# Recognition of a YprB ribonuclease H-like domain by a minibinder

A surface that mixes acidic, basic and aromatic side chains poses a problem of balance: a partner must cover nonpolar groups while compensating any charges it removes from water. The YprB ribonuclease H-like domain-containing protein from the Microgenomates group presented such a site, much of it on loops, to a 78-residue minibinder.

Target sequence: MFEVIFDTETKKFFDNIEGYDPSKLGVSICSVYTRTLDDSFKEVQGAMKSYWEKDFPEMFELFEKADRIIGFNSIGFDVPALSPYLPEHWPKLKHFDILAQIKEAAGKRMSLDSLAKATLGSAKGGSGADAIKYWNEGTEKSLAKLKKYCETDVAITRDIYDYVLTNGVLKYTDFWNEIREIKLDFSYPTEDPSTLQHSLF

Starting binder: RVYFKLDDYFIDDEDLESLASASGSSEVKKPVKELLKFKKKASGKGKDNLVYLDYDELSKFKSAIEALRKVHKELKKQ

This is the structural model for those sequences.
């Protein structure tokens, strides 16, 4: 299996545009973790690479080859945000949105950071506001912080995805400060992927 | 103003409304109204339901959460 795990940061927030349309925000950076899994779903090779706007065509060649394009709220946000950059003859992409899986299983919306804290004991630094600030400053040092921030989110997304592959659950802290679990199944289907796999775009 | 990530808090409308109905108390109904107001303001925006809040709004939001968590703790002990 060839997997892509990705995250984007935007140039603007919605308060800088009218309405709600992620395609109007602009994408400053897209960080991508590519990997190959064996038949036991073990990673045999993996690499992190960040793509700037001029490099997006190369990135999309990887997305085209992926058996899954893994993101968090990617169908609701990152995919629309990237749509202005897609090639004219873009084939169907095999998106796998962890938040969409959570919504289907439990009817809940939650942040990646809250899942990471409860499930992995991890915390990330910064916010989307910090990422936009780094982009607007535009110095070599500031863009390095942006890259590290985006790559950290990709690593957390990968680790959340792998936790489910191994354990069949995710943990979260509910509104009442109680730890809860969501049962999830991220296994690949054993039947023809064209009849079982959801393909959007 | 500050950006606030509403998705970090898992505000479930059904749970809040059930608590408000069961209590009948203004100590529960008022914080529930406040939280549902903030949730409606943020609903459907961005990756994490980001909301702009000024310091007064942020203070009211946090106070409403703590009030409801306190009530929930007391009901759980019964």

All structures and changes in binding described here were computed, not measured. Each design was made from, and compared with, the best so far, called the working design. Residues belong to the binder unless assigned to the target.

## 1. D7P

With the loop mutation D7P, predicted association with the target deteriorated. Proline removes a charge and restricts the backbone, but neither this design nor the starting binder could be placed reliably on the target, so no contact explained the decline.

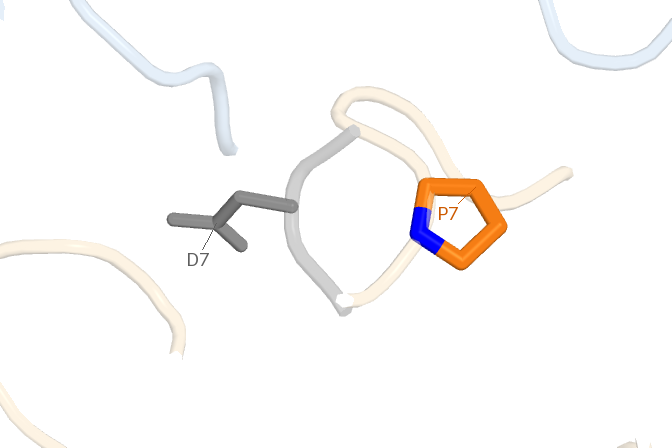
D7P, with the old binder laid onto the new pose and no target residue near enough to draw; close-ups show old side chains in gray, new ones in orange and target residues in blue. The close-ups each come from a single predicted structure, whose polar contacts are dashed; the description keeps to bonds found in a majority of the models.

## 2. N49E

N49E was tried in strand 3, and modelled binding rose. The binder now took a defined position, with E49 resting against target R109. The longer side chain may have offered the arginine more surface to lie against. This became the working design.

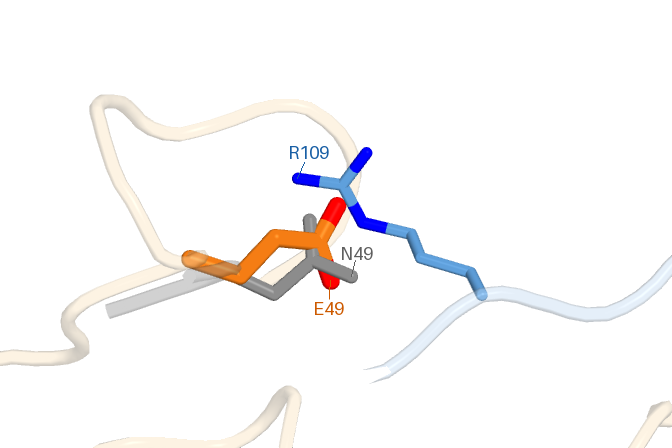
N49E beside target R109.

## 3. G44L

Following G44L in strand 2, the complex was predicted to be less stable. G44 had grazed target Y20, whereas the leucine design had no dependable placement. The added bulk was apparently unhelpful in this sequence context, and glycine stayed.

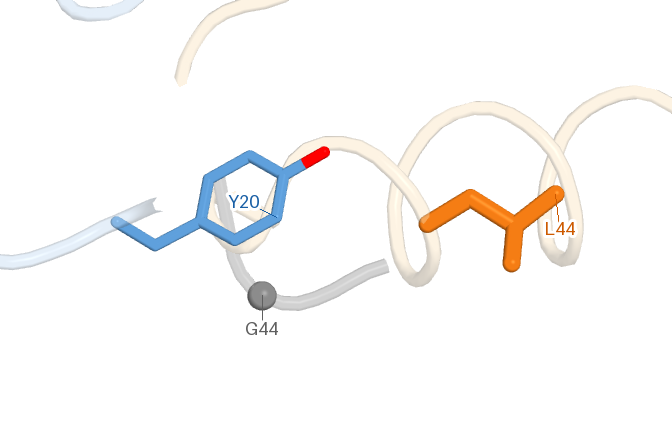
G44L near target Y20, with the variant laid onto the earlier design's pose.

## 4. R69K

The binder carrying R69K in helix 3 underperformed the working design in predicted binding. R69 had formed a hydrogen bond to the backbone of target F175; with lysine, the binder's position became uncertain. Since both residues are positive, arginine's reach and hydrogen-bonding geometry probably mattered beyond its charge.

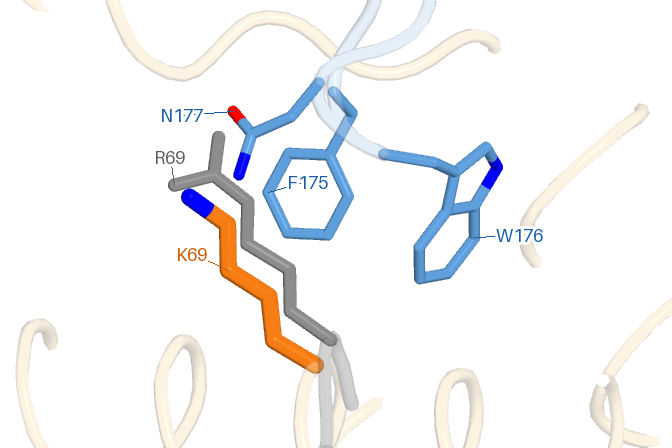
R69K with target F175, W176 and N177.

## 5. K45R and I65V

The design combining K45R in strand 2 with I65V in helix 3 was expected to bind more strongly. Position 45 lay against target Y20 and position 65 against target F175, both before and after. These unchanged partners did not explain the gain, and neither mutation could be credited alone. Both were carried forward.

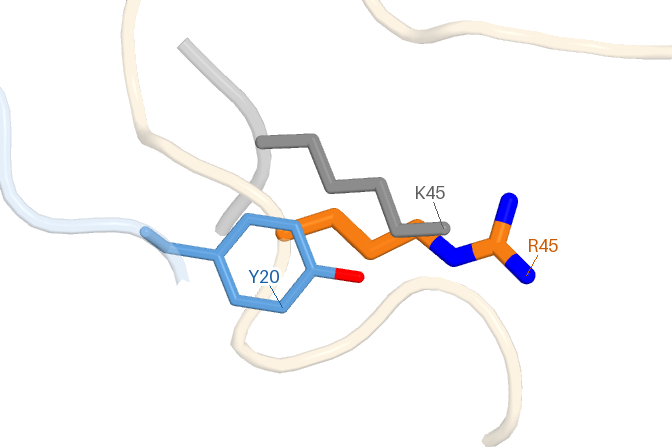
K45R beside target Y20.

## 6. D12H

Set against the working design, the loop mutation D12H ranked higher for predicted binding. D12 had only brushed target G107 and K108, while H12 made a hydrogen bond to the backbone of that glycine. A largely neutral ring, able to donate or accept hydrogen bonds, may have suited this spot better than a carboxylate. H12 was retained.

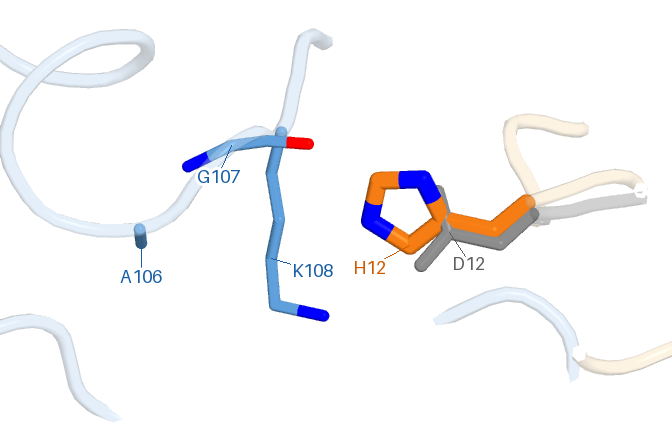
D12H with target A106, G107 and K108.

## 7. H72R

With H72R in helix 3, predicted association deteriorated sharply. H72 had rested on target W176 and hydrogen-bonded to target E178. Arginine kept the first contact and turned the second into a salt bridge, but brought its charge close to target R180. Elsewhere, H12 replaced F10 against target K108. Repulsion between the arginines may have outweighed the new ion pair, and H72 stayed.

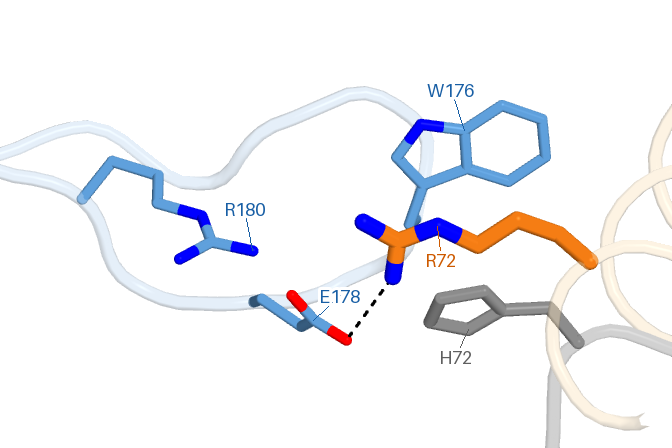
H72R with target W176, E178 and R180.

## 8. E49L

E49L was tried in strand 3, and computed binding rose. E49 by now made only marginal contact with target R109, whereas leucine nestled against both target R109 and M110, suggesting that nonpolar surface served better here than charge.

The binder also shifted. D7 gave up its salt bridge to target R109 and its packing there for a hydrogen bond to target S111, while Y3 and D8 gained hydrogen bonds to target D15 and S114, respectively. The benefit may therefore have been spread across the interface. L49 was kept.

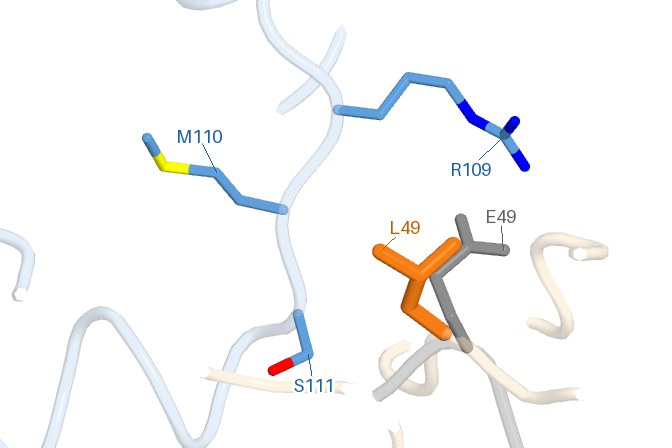
E49L with target R109, M110 and S111, the old binder laid onto the new pose.

## 9. D48N

Following D48N in strand 3, the modelled complex was far less stable. D48 had lain against target S127 and hydrogen-bonded to the backbone of target G128; asparagine merely skimmed target R109 and S111. D8 also lost its salt bridge to target K117. The carboxylate, a strong hydrogen-bond acceptor, may have helped seat the binder, and it was retained.

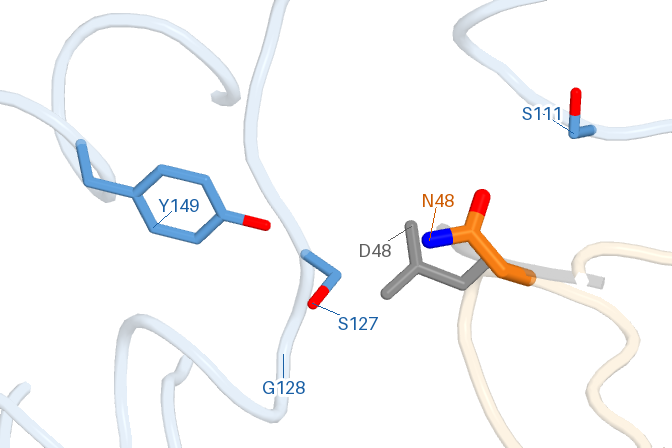
D48N with target S111, S127, G128 and Y149.

## 10. D8W

The binder carrying the loop mutation D8W fell far short of the working design in predicted binding. Aspartate had engaged three target residues: S114 by a hydrogen bond, K117 by a salt bridge and T173 by packing. Tryptophan only grazed target F175, and binder D15 lost its hold on target F175 and W176. New packing elsewhere apparently could not replace a small acid matched to polar neighbours.

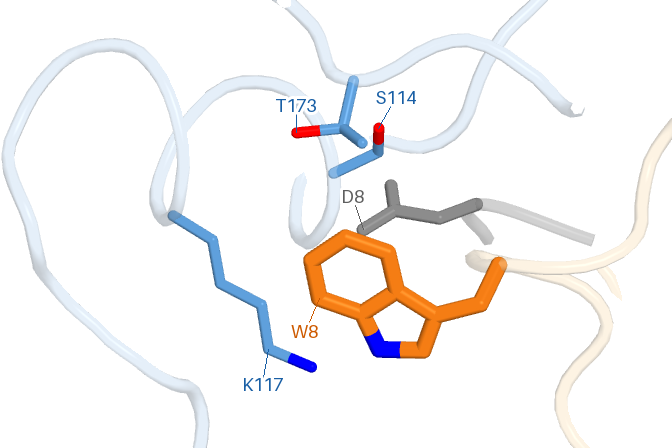
D8W with target S114, K117 and T173.

## 11. G44L

G44L, made in strand 2 of the current working design, was expected to bind more strongly. Glycine had made only glancing contacts, while leucine packed against target L99 and R109. K39 gained a backbone hydrogen bond to target R109, although L49 lost its packing on that residue and Y3 let go of target D15.

The same mutation had lowered predicted binding in design 3. The intervening mutations and the shift in position had probably brought a nonpolar patch within reach. L44 was carried forward.

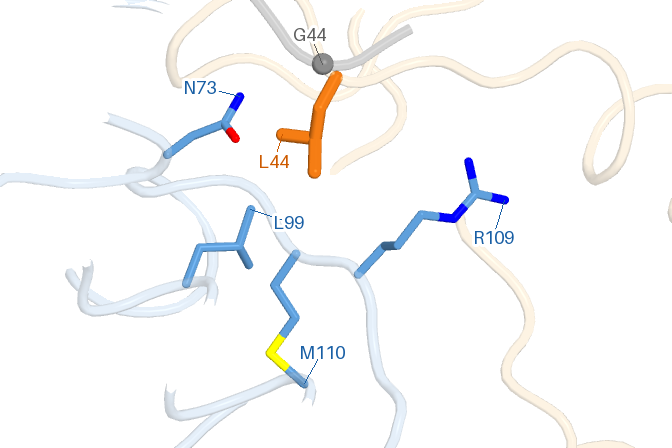
G44L with target N73, L99, R109 and M110.

## 12. D8Y and R69N

Compared with the working design, the pairing of D8Y in a loop with R69N in helix 3 ranked far lower for predicted binding. D8 had formed a salt bridge with target K117, and R69 had held target F175 and W176. Without them, no reliable arrangement emerged. Both positions had already proved sensitive, so either mutation could have been responsible.

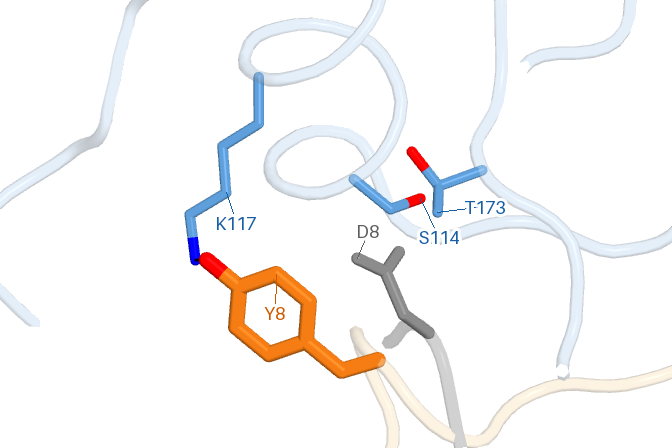
D8Y with target S114, K117 and T173.

## 13. H12D and K76L

With H12D in a loop and K76L in helix 3, modelled association deteriorated greatly. Position 12 exchanged packing against target K108 for a salt bridge to it, while position 76 lost its salt bridge to target E178 and scarcely reached that residue. Binder D15 also lost contacts with target F175 and W176. This design could not separate the two effects, and neither mutation was kept.

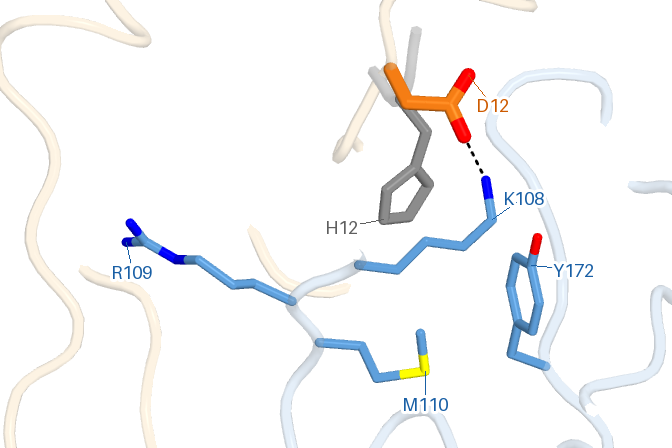
H12D with target K108, R109, M110 and Y172.

## 14. H12D

H12D was tried alone, and predicted binding dropped steeply. D12 again paired with target K108, but E14 lost its own salt bridge to that lysine. D8 and D15 also lost their packing on target T173 and F175, respectively. The added acid may simply have competed for an occupied partner while disturbing its neighbours. H12D thus sufficed for a large loss, leaving the effect of K76L unresolved.

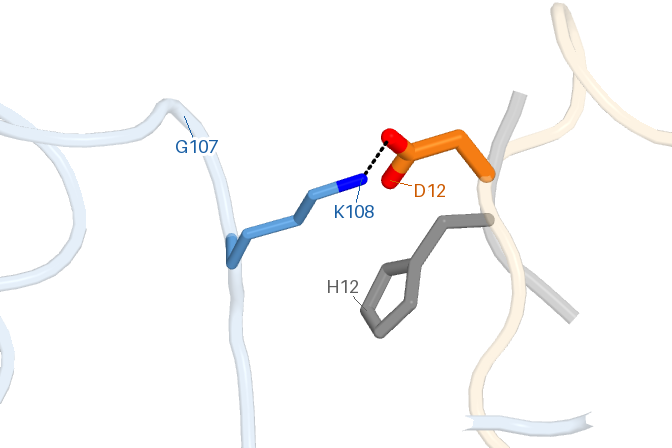
H12D with target G107 and K108, the old binder laid onto the new pose.

## 15. D7E and L44I

Following D7E in a loop and L44I in strand 2, the complex was computed to be less stable. E7, like the aspartate before it, hydrogen-bonded to target S111 near the like charge of target D113. I44 still met target L99 and R109 and added target N73. Elsewhere, K5 lost its salt bridge to target D113, a possible cause that could not be assigned to either mutation. Both were dropped.

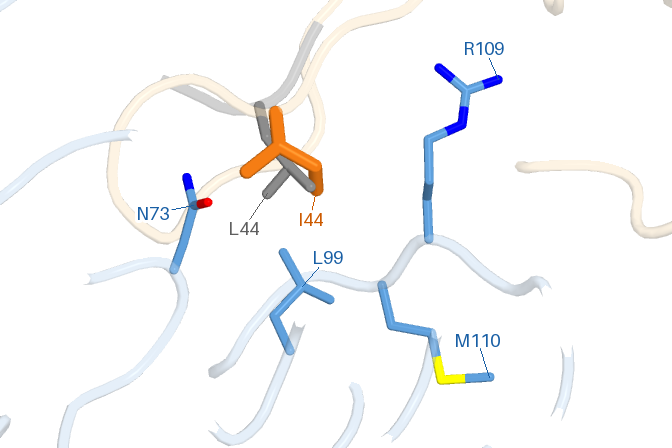
L44I with target N73, L99, R109 and M110.

## 16. Y9V and G46Y

The binder carrying the loop mutations Y9V and G46Y greatly underperformed the working design in modelled binding. Position 9 remained at the fringe of target F175. G46 had made a backbone hydrogen bond to target N73, whereas tyrosine pressed against target T10, F13 and F77. Meanwhile, K5 parted from target D113 and L44 from target R109. The ring may have displaced a closely fitted loop, although a contribution from Y9V could not be excluded.

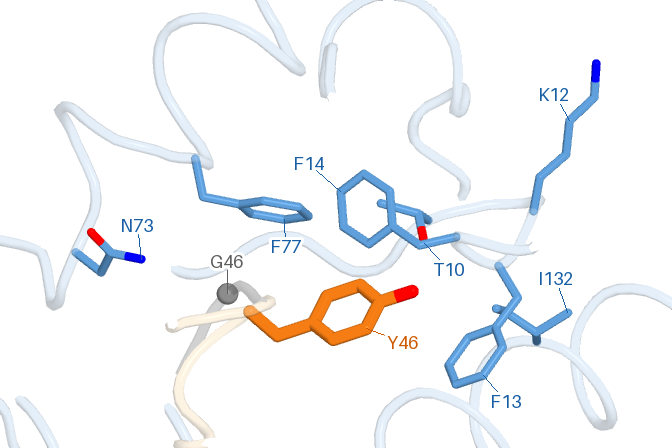
G46Y among target residues including T10, F13, N73 and F77.

## What the target asked of a binder

Design 11 was the best overall, with predicted binding far better than that of the starting binder and a confidently modelled interface. It carried D12H, G44L, K45R, N49L and I65V.

Final binder: RVYFKLDDYFIHDEDLESLASASGSSEVKKPVKELLKFKKKASLRGKDLLVYLDYDELSKFKSAVEALRKVHKELKKQ

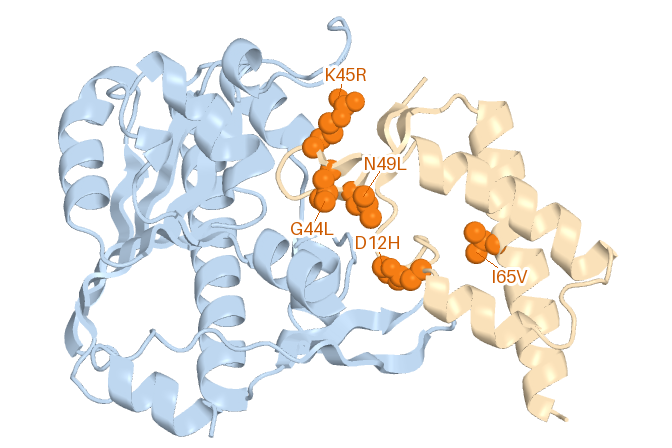
The final complex, with the target in pale blue, the binder in pale orange and side chains that differ from the start as orange spheres.

The predictions favored nonpolar cover for target F175 and W176, supplied by I11, L19, L35, V65 and L68. Beside these, arginine was preferred at 69, where it reached the target backbone, and histidine at 72. Around target L99 and K108 to M110, they favored histidine at 12, leucine at 49 and, once the other mutations were present, leucine at 44. Y3 and L50 covered target F13, and R45 lay against target F14 and Y20.

Charged residues completed the modelled interface. Aspartate was favored at 8, opposite target K117, and at 48, despite its final proximity to target D113. K47 formed salt bridges with target D7, E9 and D153, while K5, E14 and K76 paired with target D113, K108 and E178, respectively, although none of these four was tested alone.

The predictions argued against aromatic bulk at 8, an acid at 12, arginine at 72 and, less certainly, a large ring in place of G46. They favored preserving the surrounding network over adding a salt bridge that approached a like charge or took another residue's partner.